# Antibody variants against a Bacillota YkuS family protein

The antibody Fv covers a surface of helices and loops on a YkuS family protein from Bacillota. Its heavy chain lies across a patch rich in methionine, and its light chain meets an adjoining polar stretch.

Target sequence: MERRIAVEEGLSPIREYLQQKGYKVVDMKSVAQADAAVISGGDKNFMNMQDAMTDAPVISAQGLTPEDVLKQLESKWLH

Starting Fv: VH: QVQLVQSGAEVKKPGSSVKVSCKASGGNFENSLFSWVRQAPGQGLEYLGWIFPLWDATKYNEKFKGRVTITADKSTSTAYMELSSLRSEDTAVYYCARTISDESEGTKYHYYWGQGTMVTVSS VL: DVVMTQSPLSLPVTLGQPASISCRSSQSLLNSRGNTRLYWFQQRPGQSPRRLIYKVSNRASGVPDRFSGSGSGTDFTLKISRVEAEDVGVYYCMQSVQMPYTFGQGTKLEIK

Folding the sequences together gives this model.
């Protein structure tokens, strides 16, 4: 199944990796319709408000490789 | 300190559009969630949608089938709701509401409401 | 749509006595993050609504502690331990687990 992942601007390696793995990468403006979101981790207010905007997993990319990000997404999607 | 001031009352004809403004002061405009809710005379509340201005992210009540457009102008700290193809049943008071997360008090939320904008649709 | 049903719809109360308002949803309001997305609002006569309670039991800033919320799953309650004259108005529950977010019909609280 094609999953849509909203990826914050400026995370090109992660965007490219997820596209190569067959995911549809979308803009953060579509976060409410996405199956997951990946953010830089620099916006603490969104981190506090994520429950208001999406029920999907939200991953902070800070300190993570693209592979780490996908592993975390896959773990959260199983639940 | 935080205030939401809405544009004035409007009288509209069926088939036209209305755009209600909500000027915000205080807090970080971009990192706030702005919601739009309406209340027909003598009726309960109906949710229209929200915008998160930092990402221009939106979510809408699908019952309006694309008649509602919610936008934000960061340079003027103003949120907007536009409702097109107006019908008499769209007559209501339209409210904007703002949700702010307070990092200094943990994950505590503050909620603010505008004064409401009466929109009357009559032939 | 998630249907929110309040009872009673009219609630006359003697000053200083407790009040209790029930809200029932047509489906569970628990989301995948473990949050139950049930909220309570107060609308005093002639005023904009204000949020009283978020996520079932958390009082919003500036809300007196005589207001409390409880419940889980599909059954929720707003309680006022000692009603004051300023509590007159209409109370709404709301869910935000799925769009459209929906409100209960409202409960009109009056001093008798």
């Amino acid at each position: 199944m094609e999953r849509r992942i909203a990826v914050e601007e400026g995370l090109s390696p992660i965007r490219e990796y997820l596209q190569q793995k067959g995911y549809k990468v979308v803009d953060m403006k579509s976060v409410a319709q996405a199956d997951a979101a990946v953010i830089s981790g620099g916006d603490k207010n969104f981190m506090n408000m994520q429950d208001a905007m999406t029920d999907a997993p939200v991953i902070s990319a800070q300190g993570l490789t693209p592979e780490d990000v996908l592993k975390q997404l896959e773990s959260k999607w199983l639940h | 300190q935080v205030q939401l001031v809405q544009s004035g009352a409007e009288v509209k004809k069926p088939g036209s559009s209305v755009k209600v403004s909500c000027k915000a002061s205080g807090g970080n405009f971009e990192n706030s969630l702005f919601s739009w809710v309406r209340q027909a005379p003598g009726q309960g509340l109906e949710y229209l949608g929200w915008i998160f201005p930092l990402w221009d992210a939106t979510k809408y009540n699908e019952k309006f089938k694309g008649r509602v457009t919610i936008t934000a102008d960061k340079s003027t700290s103003t949120a907007y709701m536009e409702l097109s193809s107006l019908r008499s049943e769209d007559t209501a008071v339209y409210y904007c509401a703002r949700t702010i997360s307070d990092e200094s008090e943990g994950t505590k939320y503050h909620y603010y409401w505008g004064q409401g904008t009466m929109v009357t649709v009559s032939s | 749509d998630v249907v929110m049903t309040q009872s009673p719809l009219s609630l006359p109360v003697t000053l200083g006595q407790p009040a209790s308002i029930s809200c029932r949803s047509s489906q569970s309001l628990l989301n995948s993050r473990g949050n139950t997305r049930l909220y309570w609002f107060q609308q005093r006569p002639g005023q904009s609504p204000r949020r009283l309670i978020y996520k079932v039991s958390n009082r919003a800033s500036g809300v007196p502690d005589r207001f409390s919320g409880s419940g889980s799953g599909t059954d929720f309650t707003l309680k006022i331990s000692r009603v004051e004259a300023e509590d007159v108005g209409v109370y709404y529950c709301m869910q935000s687990v799925q769009m459209p977010y929906t409100f209960g019909q409202g409960t009109k609280l009056e001093i008798k």

Numbering is sequential along each chain. All structures and changes in binding described here are predictions, not measurements.

## Heavy Ser101→Gly and light Ser32→His

This variant ranks level with the starting design, which remains the running best. Heavy Ser101 hydrogen-bonds to target Asn48 and rests against target Met49, whereas glycine bonds through its backbone to target Asn45. Light His32 gives up serine's bond to the backbone of target Asp55. Together, these exchanges appear tolerable.

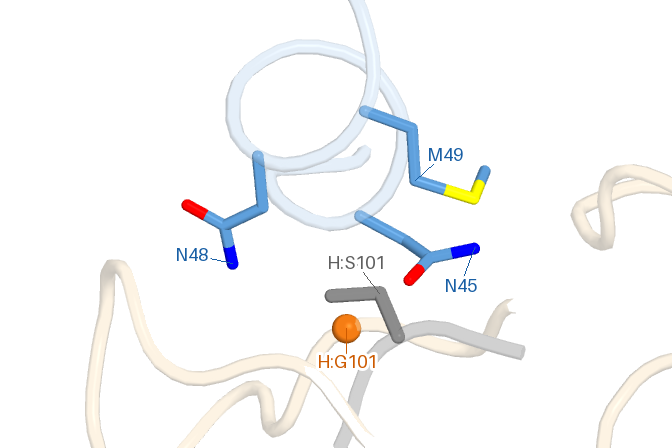
Heavy Ser101→Gly near target Asn45, Asn48 and Met49, with the old side chain gray, the new residue orange and target residues blue. Throughout, dashed lines are the polar contacts of just the one model drawn; the discussion ignores those that don't recur across predictions.

## Heavy Asn31→Gly and light Lys55→His

These mutations are predicted to strengthen binding, and both enter the running best. Heavy Gly31 only grazes target Asn45, where asparagine makes a backbone hydrogen bond, and light His55 loses lysine's salt bridge to target Asp51. The lost contacts do not explain the gain, and neither mutation can be credited alone.

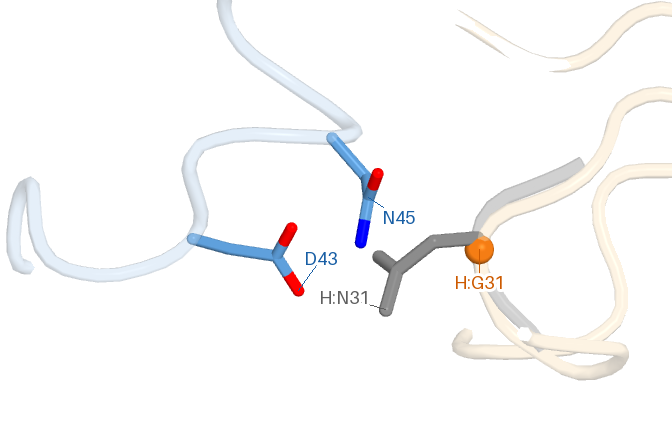
Heavy Asn31→Gly beside target Asp43 and Asn45.

## Light Arg37→Leu

Leucine ranks better and is carried forward. It replaces a CDR-L1 arginine salt-bridged to target Asp51 and scarcely reaches that residue itself. Elsewhere, heavy Glu103 gains a hydrogen bond to target Asn48, and the backbone of light Ser32 gains one to target Asp55. Removing the long side chain may let other parts of the interface settle more favorably.

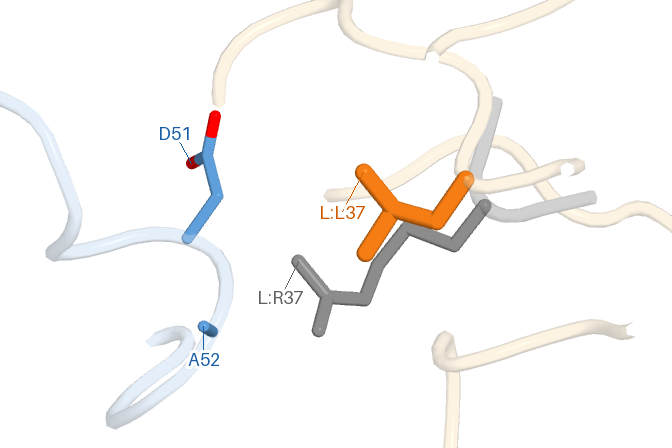
Light Arg37→Leu beside target Asp51 and Ala52.

## Light Asn35→Ser and light Tyr101→Leu

The pair ranks worse than the running best and is dropped. Light Ser35 preserves asparagine's hydrogen bond to target Asp51. In CDR-L3, however, leucine cannot replace tyrosine's bond to the backbone of target Ala52 and finds no lasting contact. That loss is a plausible cause, although the mutations are not tested separately.

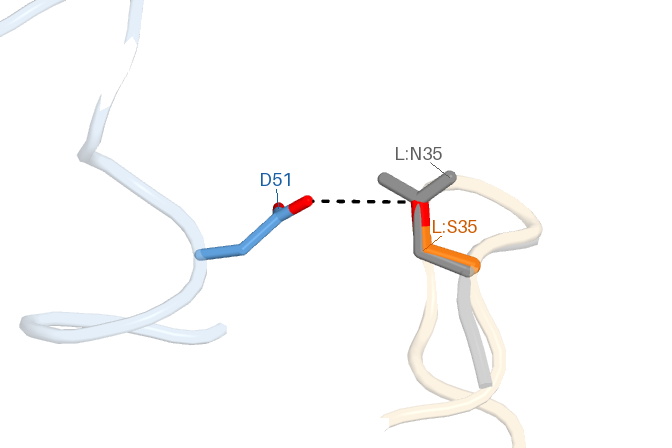
Light Asn35→Ser beside target Asp51.

## Light Ser32→Asp and light Leu37→Asp

Predicted binding weakens greatly, so neither aspartate is kept. Light Asp32 loses serine's hydrogen bonds with target Asp55, while light Asp37 brings a negative charge close to target Asp51. Repulsion between CDR-L1 and this acidic stretch of the target probably compounds the loss of bonding.

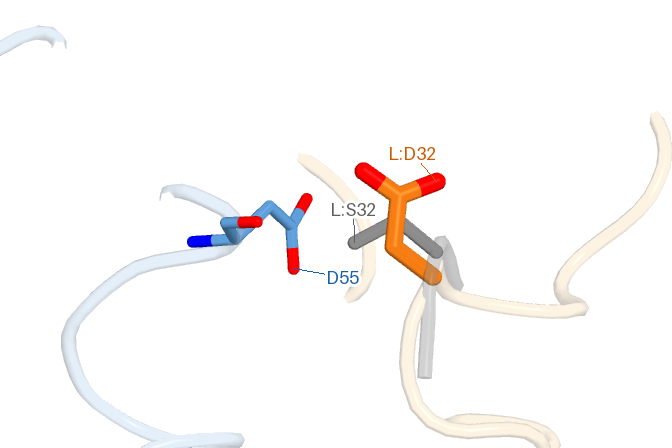
Light Ser32→Asp beside target Asp55.

## Heavy Asn28→Ser and heavy Leu54→Phe

The ranking hardly moves, and the running best stands. Heavy Asn28 only brushes target Asn45, so serine has little to lose there. Heavy Phe54 lies against target Asp43 as leucine does, suggesting that extra hydrophobic bulk offers little beside a carboxylate.

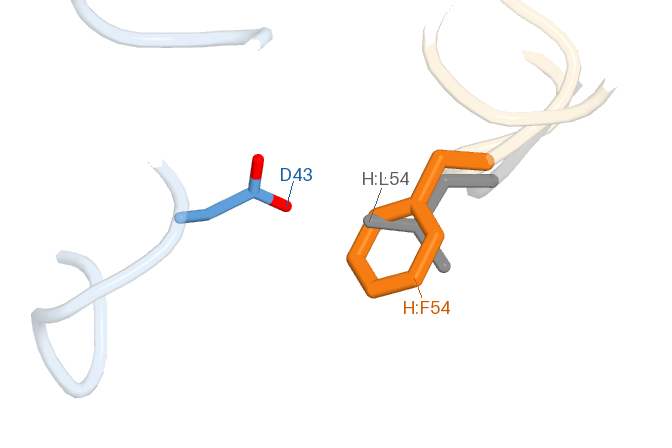
Heavy Leu54→Phe beside target Asp43.

## Light Ser32→Leu

This mutation leaves predicted binding about the same and is not adopted. Serine's hydrogen bonds with target Asp55 give way to packing against target Asp55 and Ala56, and light Leu37 now leans on target Asp51. The added packing may offset the missing bonds, so serine appears replaceable here.

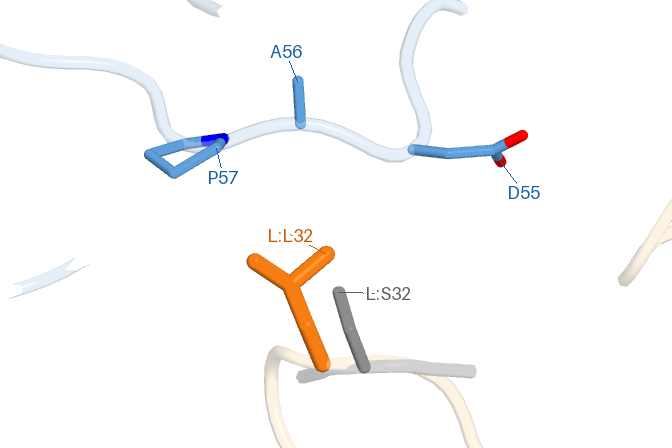
Light Ser32→Leu near target Asp55, Ala56 and Pro57.

## Heavy Glu103→Trp

Tryptophan in CDR-H3 is predicted to weaken binding and is set aside. It retains glutamate's contact with target Lys44 but loses the packing and hydrogen bond at target Asn48. Nearby, heavy Ser101 loses its bond to target Asn45. The bulky ring seems a poor match for this polar cluster.

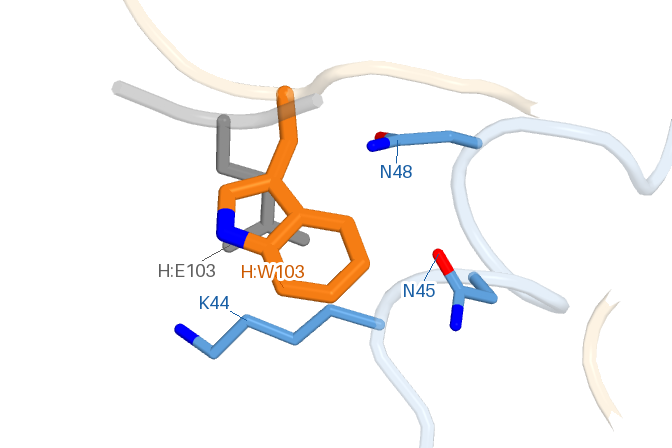
Heavy Glu103→Trp near target Lys44, Asn45 and Asn48.

## Heavy Asp56→Tyr and light Asn35→His

This variant ranks alongside the running best without replacing it. Heavy Tyr56 forfeits aspartate's salt bridge to target Lys29. Light His35 keeps the hydrogen bond to target Asp51 and adds packing against it. A loss and a gain may cancel, or both may matter little.

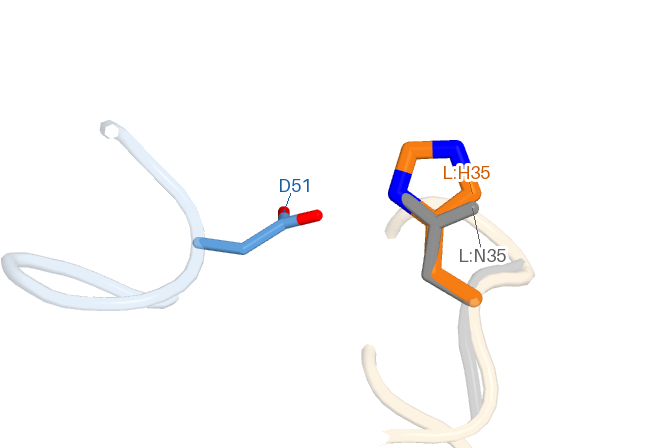
Light Asn35→His beside target Asp51.

## Heavy Trp55→Met and heavy Asp56→Gln

Together these CDR-H2 mutations rank worse and are dropped. Methionine still meets target Met28 and Phe46 but lacks tryptophan's contact with target Glu8, and glutamine loses the salt bridge to target Lys29. The preceding variant also loses that bridge without falling in rank, which points tentatively to the missing aromatic ring.

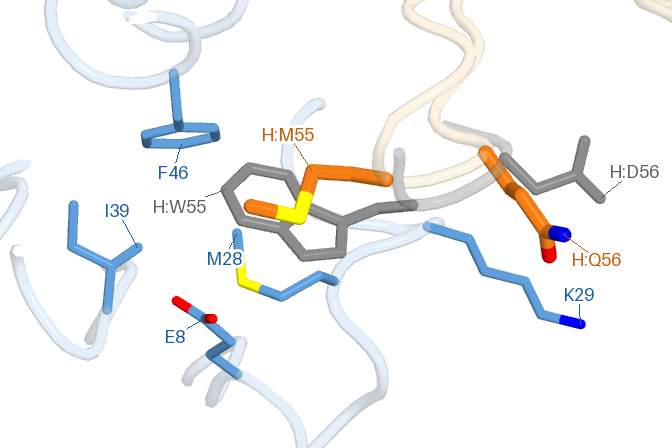
Heavy Trp55→Met and Asp56→Gln near target Glu8, Met28, Lys29 and Phe46.

## Heavy Ala57→Asp and light Ser32→Glu

This combination ranks far worse and is discarded. In the running best, heavy Ala57 sits against target Lys29 and light Ser32 bonds with target Asp55. The variant cannot be placed reliably on the target, so its contacts offer no explanation. Repulsion between light Glu32 and target Asp55 would fit the earlier light Asp32 variant, but neither acid is tested alone.

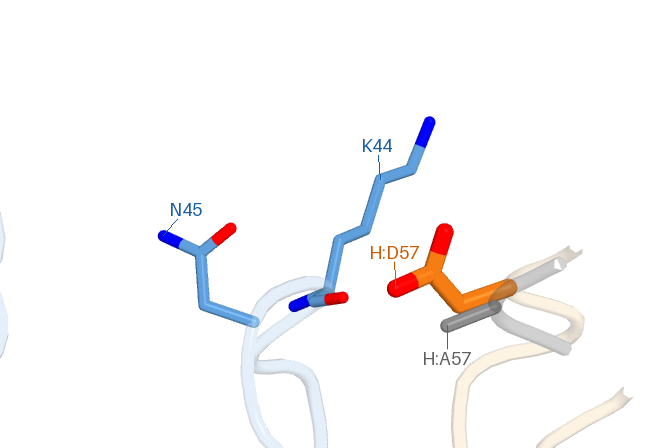
Heavy Ala57→Asp with target Lys44 and Asn45, the old binder superimposed on the new pose.

## Light Arg33→Asn

On its own, this mutation is predicted to weaken binding sharply, so arginine stays. From CDR-L1, it forms a salt bridge with target Asp51, lies along and bonds to target Gln50, and donates hydrogen bonds to the backbone of target Thr54 and Ala56. Asparagine manages only a hydrogen bond to target Asp51, apparently lacking the reach and charge to sustain the network.

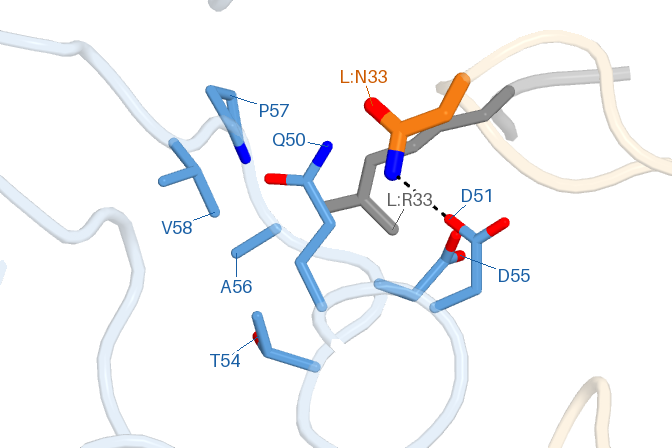
Light Arg33→Asn near target Gln50, Asp51, Thr54 and Ala56.

## Heavy Leu54→Arg and light Arg33→His

The variant ranks worse, leaving the running best unchanged. Heavy Arg54 adds a salt bridge to target Asp43. Light His33 hydrogen-bonds to target Asp51 and the backbone of target Ala56, but loses arginine's salt bridge and its bonds to target Gln50 and Thr54. Given the asparagine result, the light chain mutation is the likelier liability.

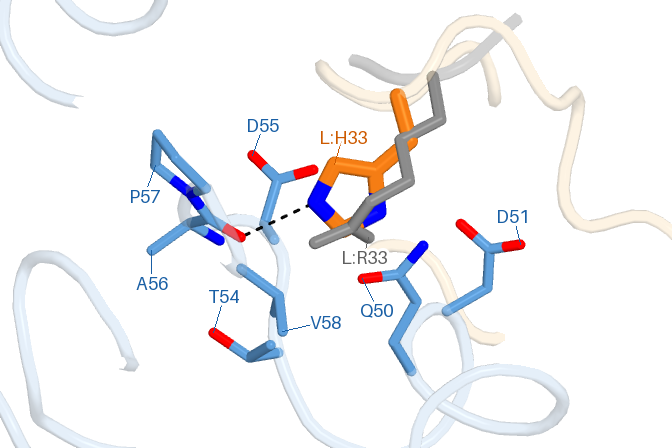
Light Arg33→His near target Gln50, Asp51, Thr54, Asp55 and Ala56.

## Heavy Gly31→Glu and heavy Leu33→Asp

Binding is predicted to be much weaker, and neither CDR-H1 mutation is kept. Where glycine makes little contact, heavy Glu31 bonds through its backbone to target Asn45 but places its charge near target Asp43. Heavy Asp33 replaces leucine against target Met53 and also meets target Met49. Charge repulsion and the cost of burying a carboxylate among methionines could both contribute.

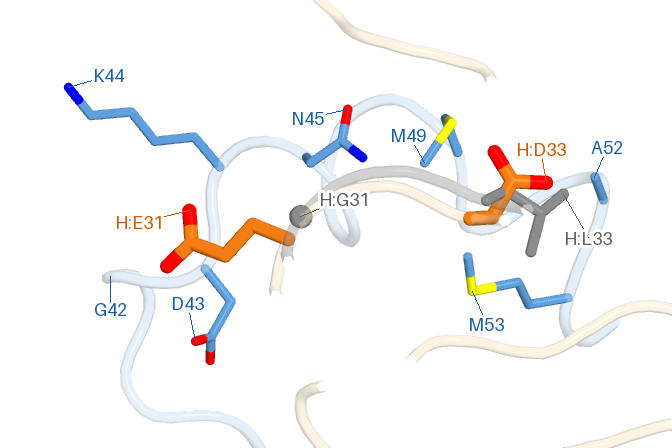
Heavy Gly31→Glu and Leu33→Asp near target Asp43, Asn45, Met49 and Met53.

## Heavy Leu54→Lys and heavy Trp55→Tyr

This pair ranks better and becomes the running best. Lysine keeps leucine's contact with target Asp43 and adds a salt bridge. Tyrosine preserves tryptophan's packing against target Glu8, Met28 and Phe46 while adding a hydrogen bond to target Asp43. Better pairing with that carboxylate plausibly explains the gain, though each mutation's share is unknown.

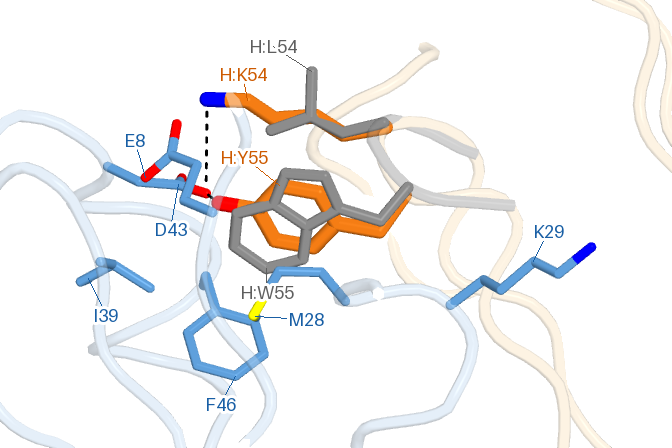
Heavy Leu54→Lys and Trp55→Tyr near target Glu8, Met28, Asp43 and Phe46.

## The overall best design

The best design carries heavy Asn31→Gly, Leu54→Lys and Trp55→Tyr with light Arg37→Leu and Lys55→His. It ranks far better than the start, and its interface is modelled with confidence.

Final Fv: VH: QVQLVQSGAEVKKPGSSVKVSCKASGGNFEGSLFSWVRQAPGQGLEYLGWIFPKYDATKYNEKFKGRVTITADKSTSTAYMELSSLRSEDTAVYYCARTISDESEGTKYHYYWGQGTMVTVSS VL: DVVMTQSPLSLPVTLGQPASISCRSSQSLLNSRGNTLLYWFQQRPGQSPRRLIYHVSNRASGVPDRFSGSGSGTDFTLKISRVEAEDVGVYYCMQSVQMPYTFGQGTKLEIK

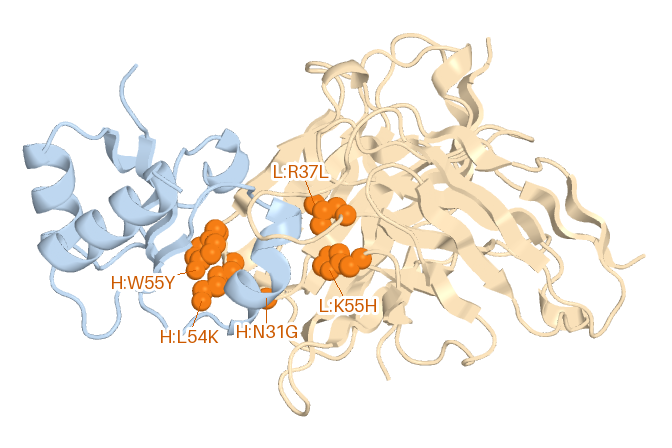
The whole final complex, with the target pale blue, the binder pale orange and side chains that differ from the start as orange spheres.

## What this target wants from a binder

On the light chain, the predictions favor a long, positive side chain at position 33, where arginine ties together target Gln50, Asp51 and the adjoining loop backbone. Light Asn31, Ser32, Asn35 and Tyr101 supply surrounding hydrogen bonds, though position 32 also accepts leucine. Positive charge is not favored everywhere near target Asp51: at light position 37, leucine outranks a salt-bridging arginine.

On the heavy chain, the favored design covers the patch around target Met28, Phe46 and Met53 with hydrophobic and aromatic side chains, namely heavy Leu33, Trp50, Phe52 and Tyr55. Heavy Lys54 and Tyr55 together offer target Asp43 a positive charge and a hydrogen-bond donor. Near target Lys44, Asn45 and Asn48, CDR-H3 stays polar, with heavy Glu103 preferred to tryptophan.

The predictions argue against shortening light Arg33 and, less certainly, against removing the rings at heavy position 55 or light position 101. They also disfavor new acidic side chains facing target Asp43, Asp51, Asp55 or the methionine patch, although that evidence comes entirely from paired mutations.